# Designing an antibody Fv against a Rhodococcus monooxygenase

The binder covers a mostly helical surface of the antibiotic biosynthesis monooxygenase from Rhodococcus. Hydrophobic side chains lie there beside a cluster of asparagines, a run of small residues and several charged groups. The binder is an antibody Fv that meets this surface through its VH domain. All structures and binding effects described here are computed predictions, not measurements.

Target sequence: MKYIRLNGRMTFEPKHFEEVAKICHINAEDARQHPGLLEYSFWANAAKDTIYIHEHYADNDALINHLNNMNSGAVTRLLELVTLGTMECAAEDCPETRAALEAFGSPVNYYTPLARR

Starting design: VH: EVQLVESGGGLVQPGGSLRLSCAASGFLIRFAYMNWVRQAPGKGLEWVGEIEDVKGGGTTHYAESVKGRFTISRDDSKNSLYLQMNSLKTEDTAVYYCARIRNYYDKTGYSFEFKDPWGQGTTVTVSS VL: DIVMTQTPLSLSVTPGQPASISCKSSQSLVHSNGNTLLNWVLQKPGQSPQRLIYEASNRASGVPDRFSGSGSGTDFTLKISRVEAEDVGVYYCMQILELPTFGQGTKLEIK

Here is the predicted structure of the unmutated complex.
Amino acid sequence: MKYIRLNGRMTFEPKHFEEVAKICHINAEDARQHPGLLEYSFWANAAKDTIYIHEHYADNDALINHLNNMNSGAVTRLLELVTLGTMECAAEDCPETRAALEAFGSPVNYYTPLARR
Amino acid sequence: EVQLVESGGGLVQPGGSLRLSCAASGFLIRFAYMNWVRQAPGKGLEWVGEIEDVKGGGTTHYAESVKGRFTISRDDSKNSLYLQMNSLKTEDTAVYYCARIRNYYDKTGYSFEFKDPWGQGTTVTVSS
Amino acid sequence: DIVMTQTPLSLSVTPGQPASISCKSSQSLVHSNGNTLLNWVLQKPGQSPQRLIYEASNRASGVPDRFSGSGSGTDFTLKISRVEAEDVGVYYCMQILELPTFGQGTKLEIK
Repeated sequence: MKYIRLNGRMTFEPKHFEEVAKICHINAEDARQHPGLLEYSFWANAAKDTIYIHEHYADNDALINHLNNMNSGAVTRLLELVTLGTMECAAEDCPETRAALEAFGSPVNYYTPLARR
Repeated sequence: EVQLVESGGGLVQPGGSLRLSCAASGFLIRFAYMNWVRQAPGKGLEWVGEIEDVKGGGTTHYAESVKGRFTISRDDSKNSLYLQMNSLKTEDTAVYYCARIRNYYDKTGYSFEFKDPWGQGTTVTVSS
Repeated sequence: DIVMTQTPLSLSVTPGQPASISCKSSQSLVHSNGNTLLNWVLQKPGQSPQRLIYEASNRASGVPDRFSGSGSGTDFTLKISRVEAEDVGVYYCMQILELPTFGQGTKLEIK
């Protein structure tokens, strides 16, 4: 019940696709060392101008650890190339989760559990 | 666009204090080593100090000439860098720049082209 | 601290002629990842510094191809194949392998 799911997208000019894709691979590889990170995946559209991002964390500590241990060079370059859309956060309401995501500085919409099987 | 804008410079007497600010846009300072560099009138560039990124725990480092008198801080939520200058001396008279000077690297050797911005500078004059 | 030594400290060049600036570091600037962490920065009169060359030999975006950087280890060179009036200013080499340090600067002037 403490799982955290983040979904979002990045948009960019198609001419940057090859570099953006390389950065996504670097970020995915670095994230293999982040405990409790259950999914961290990047999905390209056919036009190669948008990447969907899916993140799944076992708990709040896993999210905070990921945010504090990202590849700074890769993230800095990525944000120079893309527009990061609003992230959709599905999680139990947790002040620590909100504080960590707000410090990251991207807009976030928050959703709490309603129904699940 | 990546940009840095300094403010807070001015005229101050020896022994006084000033606080400089640097507002960043177009990137997140939490992922950058942020630096202050100064240039005395007619002189070259002199590194003042740096603050590490979030992965480095926000650790600060200072040039010997300013240790104990200057303090670097940042507020990641405001994307802003600060320099608190105490016990100012006439030799601290300079233009002060904030800069993103690259101190992070991809472990695989991939070379990212960063913009490495410098601000426009803010002038500090320490004079009686 | 890594000491950066530039030569010459001043350079006067006829327009259209080449210019060359040397920079020497007190220790190797090669990072364990294989990259050489040496930058060249230009400060034009009345302006803030701006980067010309990163990682010893890569031109920053928007820098004319008449600028080139070379070298590795401890010895580095910035070359301008044909100096133009807009190239006047002070050129600094800078290392970023550890706490940043600058060369003394080389002032380029037009004869």

Numbering is sequential along each chain and follows no antibody scheme. Binder residues carry VH or VL, and residue names without either belong to the target. Each step is compared with the parent sequence, the best design up to that point.

## CDR-H1 and CDR-H3 on the central patch

The first step combines two VH changes in CDR-H1, R to A at position 30 and F to L at position 31, and gives a poorer predicted binder. In the parent sequence, VH R30 hydrogen bonds to target N68 and lies against F104, while the VH F31 ring sits among M70, S72, V75 and F104. The variant cannot be placed reliably on the target, so its contacts are unknown, and neither change can be blamed alone.

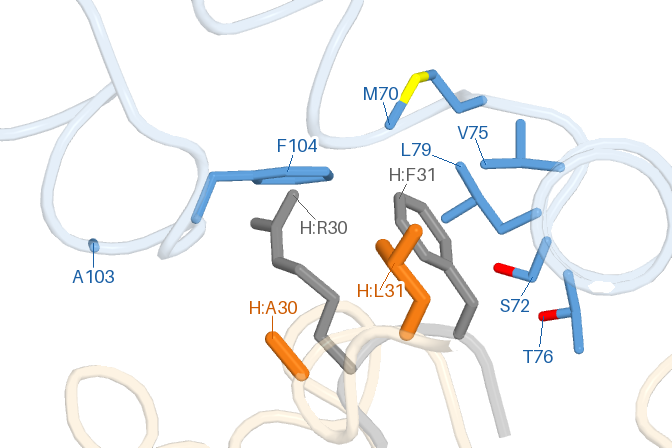
VH R to A at position 30 and F to L at position 31 near target M70, S72, V75 and F104, with old side chains gray, new ones orange and target residues blue. Only one of the repeated predictions is pictured each time, with dashes for its possible hydrogen bonds; some don't hold up in repeat predictions, and the text doesn't count them.

Changing only R to V at position 30 of VH also makes a poorer predicted binder. Again no dependable pose emerges. Valine, like alanine, has neither arginine's reach nor its hydrogen bond donors, so losing the link to target N68 is a plausible cost.

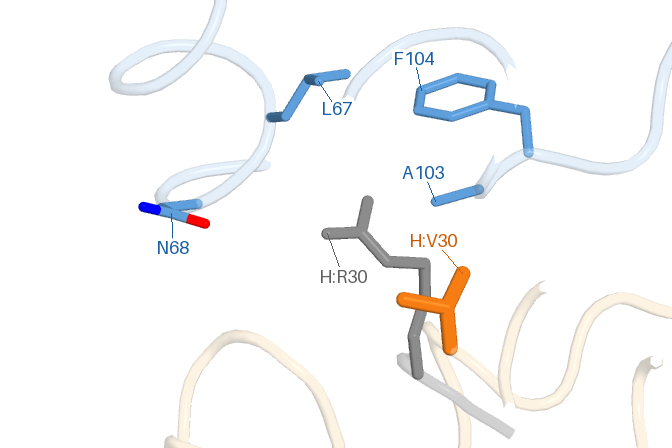
VH R to V at position 30, with target L67, N68, A103 and F104.

With R to A at position 30 and F to Y at position 114, both in VH, the design is a far poorer predicted binder. VH F114, in CDR-H3, rests on target G73, T76 and R77 in the parent sequence. Tyrosine adds a hydroxyl that may fit badly there, while alanine removes the side chain that bonds to N68. The variant's placement is too uncertain to confirm either idea.

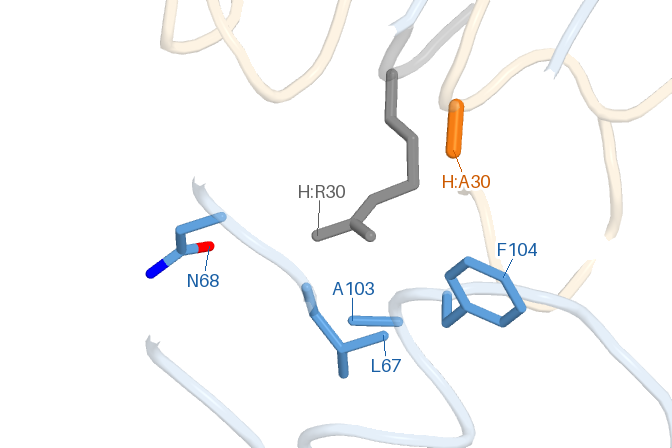
VH R to A at position 30, beside target N68 and F104.

## CDR-H2 beside the target's asparagines

V to Q at position 54 of VH yields a poorer predicted binder. The valine sits against target N68, whereas the longer, polar glutamine only grazes it. CDR-H1 is affected too: VH R30 loses its hydrogen bond to N68, and VH L28 leaves F104. A compact side chain here may help both loops settle.

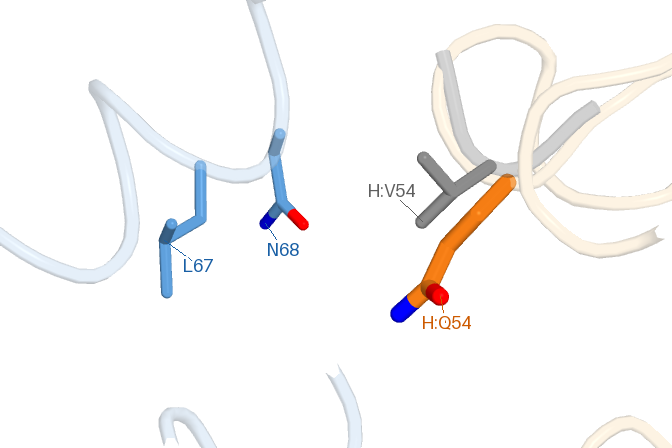
VH V to Q at position 54, next to target L67 and N68.

## The base of CDR-H3

After R to Q at position 100 of VH, the design is about as good a predicted binder as before. The arginine's salt bridge with target E80 gives way to faint contact with T76 and E80, while VH F31 gains a backbone hydrogen bond to T76. That gain may offset the loss, or the salt bridge may contribute little. The starting design remains the parent sequence.

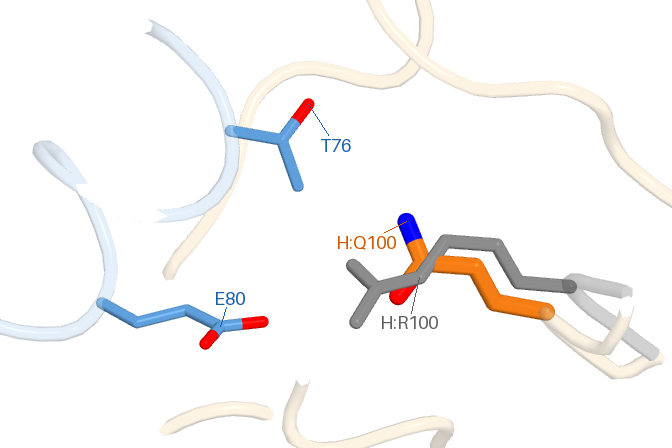
VH R to Q at position 100, with target T76 and E80.

F to L at position 114 of VH produces a better predicted binder. Leucine keeps the contacts with target T76 and R77 and gives up the one with G73. The contacts alone do not explain the gain, though a smaller aliphatic group may fit this helix more easily than a rigid ring. The change is carried forward.

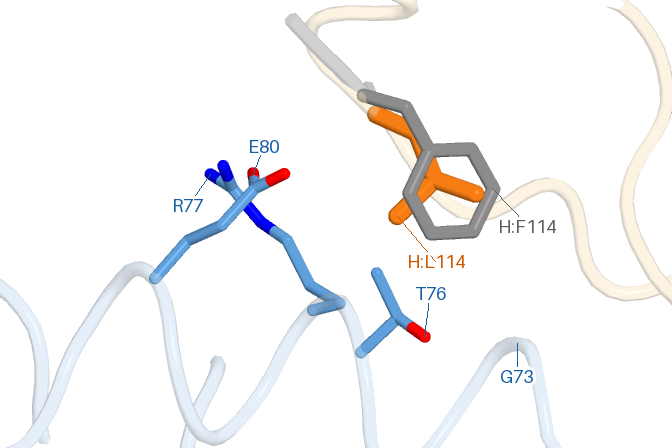
VH F to L at position 114, with target G73, T76, R77 and E80.

## The loops around the central patch

The next step pairs F to Y at position 31 of VH with H to Y at position 31 of VL, and the result is a better predicted binder. VH Y31 keeps the ring contacts with target M70, S72, V75 and F104. Its hydroxyl adds a hydrogen bond to the backbone of L67, and its own backbone bonds to T76. Elsewhere, VH D106 no longer lies close to the like charge of target D30.

VL position 31, in CDR-L1, has no lasting target contact before or after. The VH change is therefore the likelier cause, although this step does not separate them. Both enter the parent sequence.

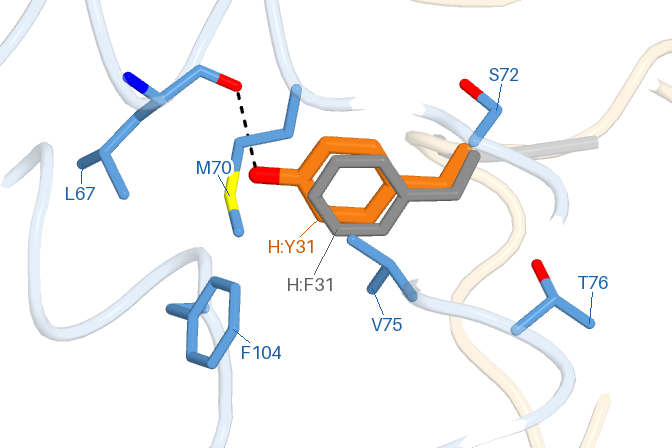
VH F to Y at position 31, among target L67, M70, S72, V75, T76 and F104.

Two VH changes, V to N at position 54 and D to F at position 106, together make a far poorer predicted binder. Asparagine only brushes target L67 and N68, echoing glutamine at this position. In CDR-H3, VH D106 lies against target I26, but the phenylalanine replacing it finds no stable partner. VH F112 gains a contact with I23, evidently too little to compensate. Either change could account for the loss.

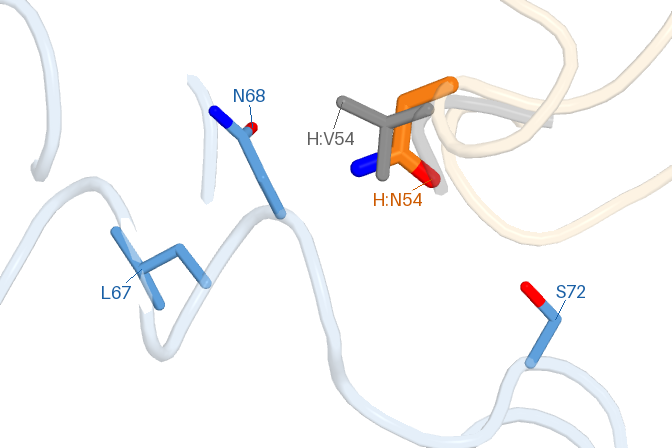
VH V to N at position 54, near target L67, N68 and S72.

E to Q at position 113 of VH leaves a poorer predicted binder. This CDR-H3 glutamate bonds through its backbone to target R77, while glutamine holds no steady contact. The backbone bond from VH Y31 to T76 also disappears. Since both amino acids offer the same backbone, the negative charge may help position the loop.

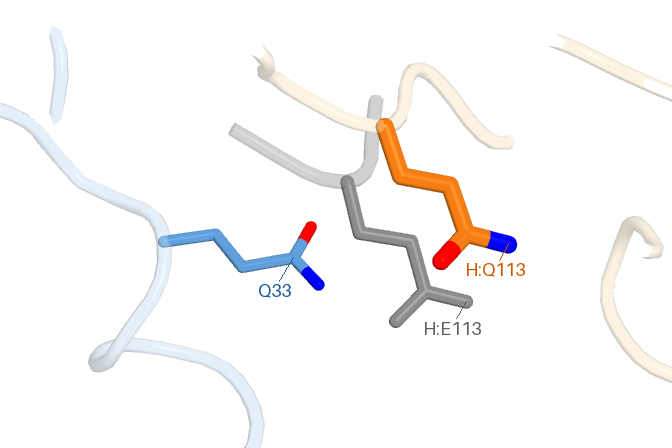
VH E to Q at position 113 with target Q33, the old binder laid onto the new pose.

Combining Y to T at position 31 with L to Y at position 114, both in VH, gives a much poorer predicted binder. No trustworthy pose is found. Threonine is probably too short to fill the space between target M70, V75 and F104 or to reach L67, and tyrosine returns a ring to the position facing T76 and R77. Their separate effects are unknown.

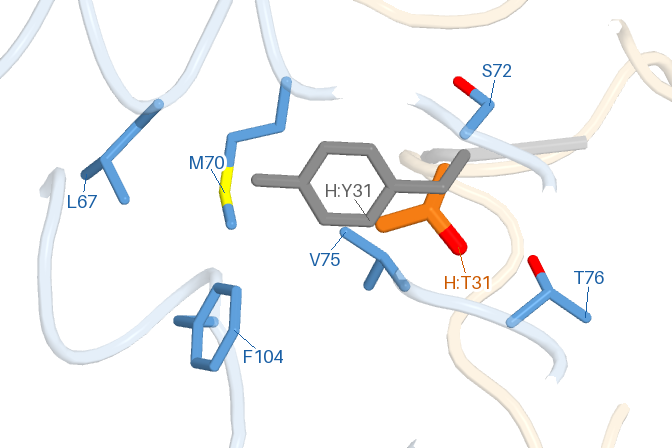
VH Y to T at position 31 near target L67, M70, V75 and F104, the variant laid onto the earlier design's pose.

## CDR-H2 and CDR-H1 along target L67 to M70

K to L at position 55 of VH results in a far poorer predicted binder. Both side chains lie against target N69, so the contacts do not explain the drop. One possibility is that this polar spot suits a flexible, charged lysine more than a branched hydrocarbon.

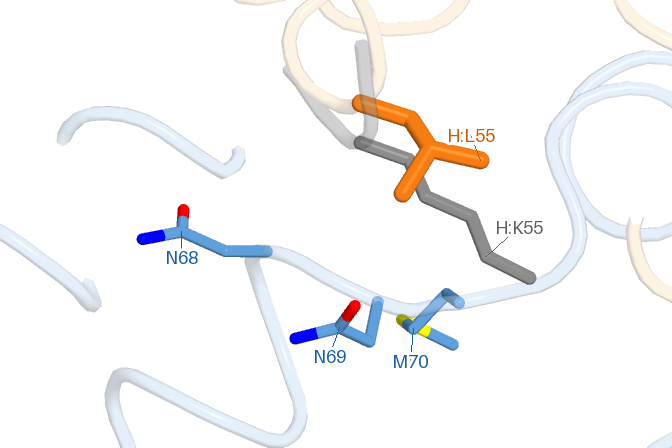
VH K to L at position 55, with target N68, N69 and M70.

With Y to W at position 31 of VH, the Fv is a far poorer predicted binder. Tryptophan retains the contacts with target M70, S72, V75 and F104 and the backbone bond to T76, but lacks the hydrogen bond to L67. In CDR-H2, VH V54 loses N68 while VH K55 gains a bond to the backbone of M70. The site seems to favor tyrosine's size and hydroxyl over extra aromatic surface.

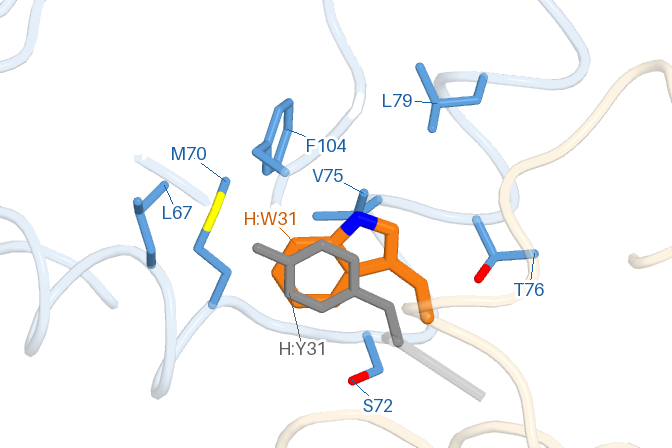
VH Y to W at position 31, among target L67, M70, S72, V75, T76 and F104.

## CDR-H3 along the target helices

Y to I at position 110 of VH makes neither a better nor a poorer predicted binder. Tyrosine touches target K22 and I26, and isoleucine keeps only I26, suggesting that the K22 contact adds little. The parent sequence keeps its tyrosine.

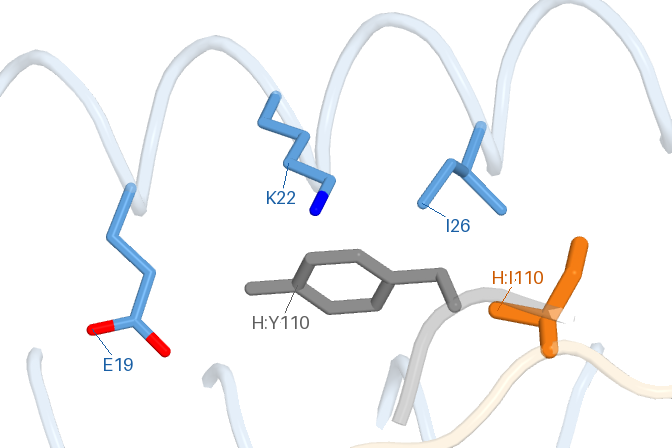
VH Y to I at position 110, near target E19, K22 and I26.

K to T at position 115 of VH gives a better predicted binder. Despite its opposite charge, lysine merely leans on target E80. Threonine forms hydrogen bonds to E80 through both its side chain and its backbone. A short, well-placed donor appears to serve this carboxylate better than a long, mobile cation, and the change is kept.

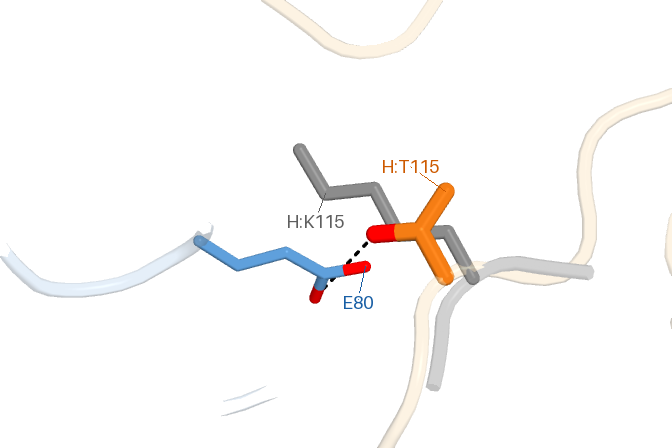
VH K to T at position 115, with target E80.

## The whole interface

The best design carries F to Y at position 31, F to L at position 114 and K to T at position 115 in VH, plus H to Y at position 31 in VL. It is a far better predicted binder than the starting design, and its interface is modelled with confidence.

Final design: VH: EVQLVESGGGLVQPGGSLRLSCAASGFLIRYAYMNWVRQAPGKGLEWVGEIEDVKGGGTTHYAESVKGRFTISRDDSKNSLYLQMNSLKTEDTAVYYCARIRNYYDKTGYSFELTDPWGQGTTVTVSS VL: DIVMTQTPLSLSVTPGQPASISCKSSQSLVYSNGNTLLNWVLQKPGQSPQRLIYEASNRASGVPDRFSGSGSGTDFTLKISRVEAEDVGVYYCMQILELPTFGQGTKLEIK

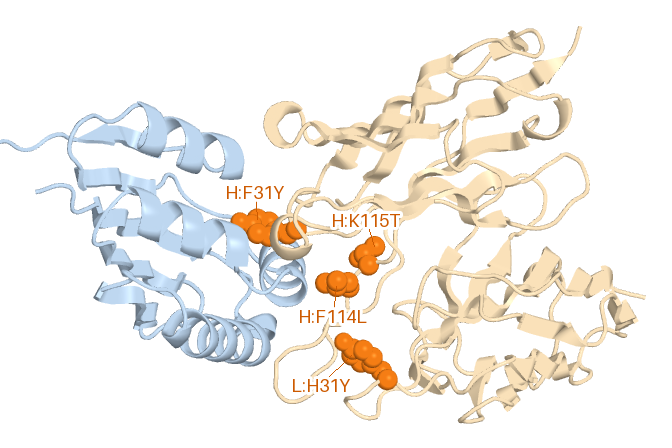
The whole final complex, with the target pale blue, the binder pale orange and the side chains that differ from the start as orange spheres.

The predictions favor an interface carried by VH. In CDR-H1, they favor tyrosine at position 31, covering target M70, V75 and F104 while bonding to the L67 backbone, and arginine at position 30, reaching N68. In CDR-H2, they prefer compact valine at 54 and lysine at 55. In CDR-H3, they favor glutamate at 113, aliphatic leucine at 114 against T76 and R77, and threonine at 115 as a donor to E80. VH F112 also lies across target I26, G73, A74 and R77, but its alternatives are untested. VH positions 100 and 110 tolerate the replacements tried.

On the same predictions, the VH changes to avoid are a short side chain at 30, tryptophan at 31, an amide at 54, leucine at 55 and glutamine at 113. Smaller residues at VH 31, phenylalanine at 106 and tyrosine at 114 are also suspect, though each appears only alongside another change.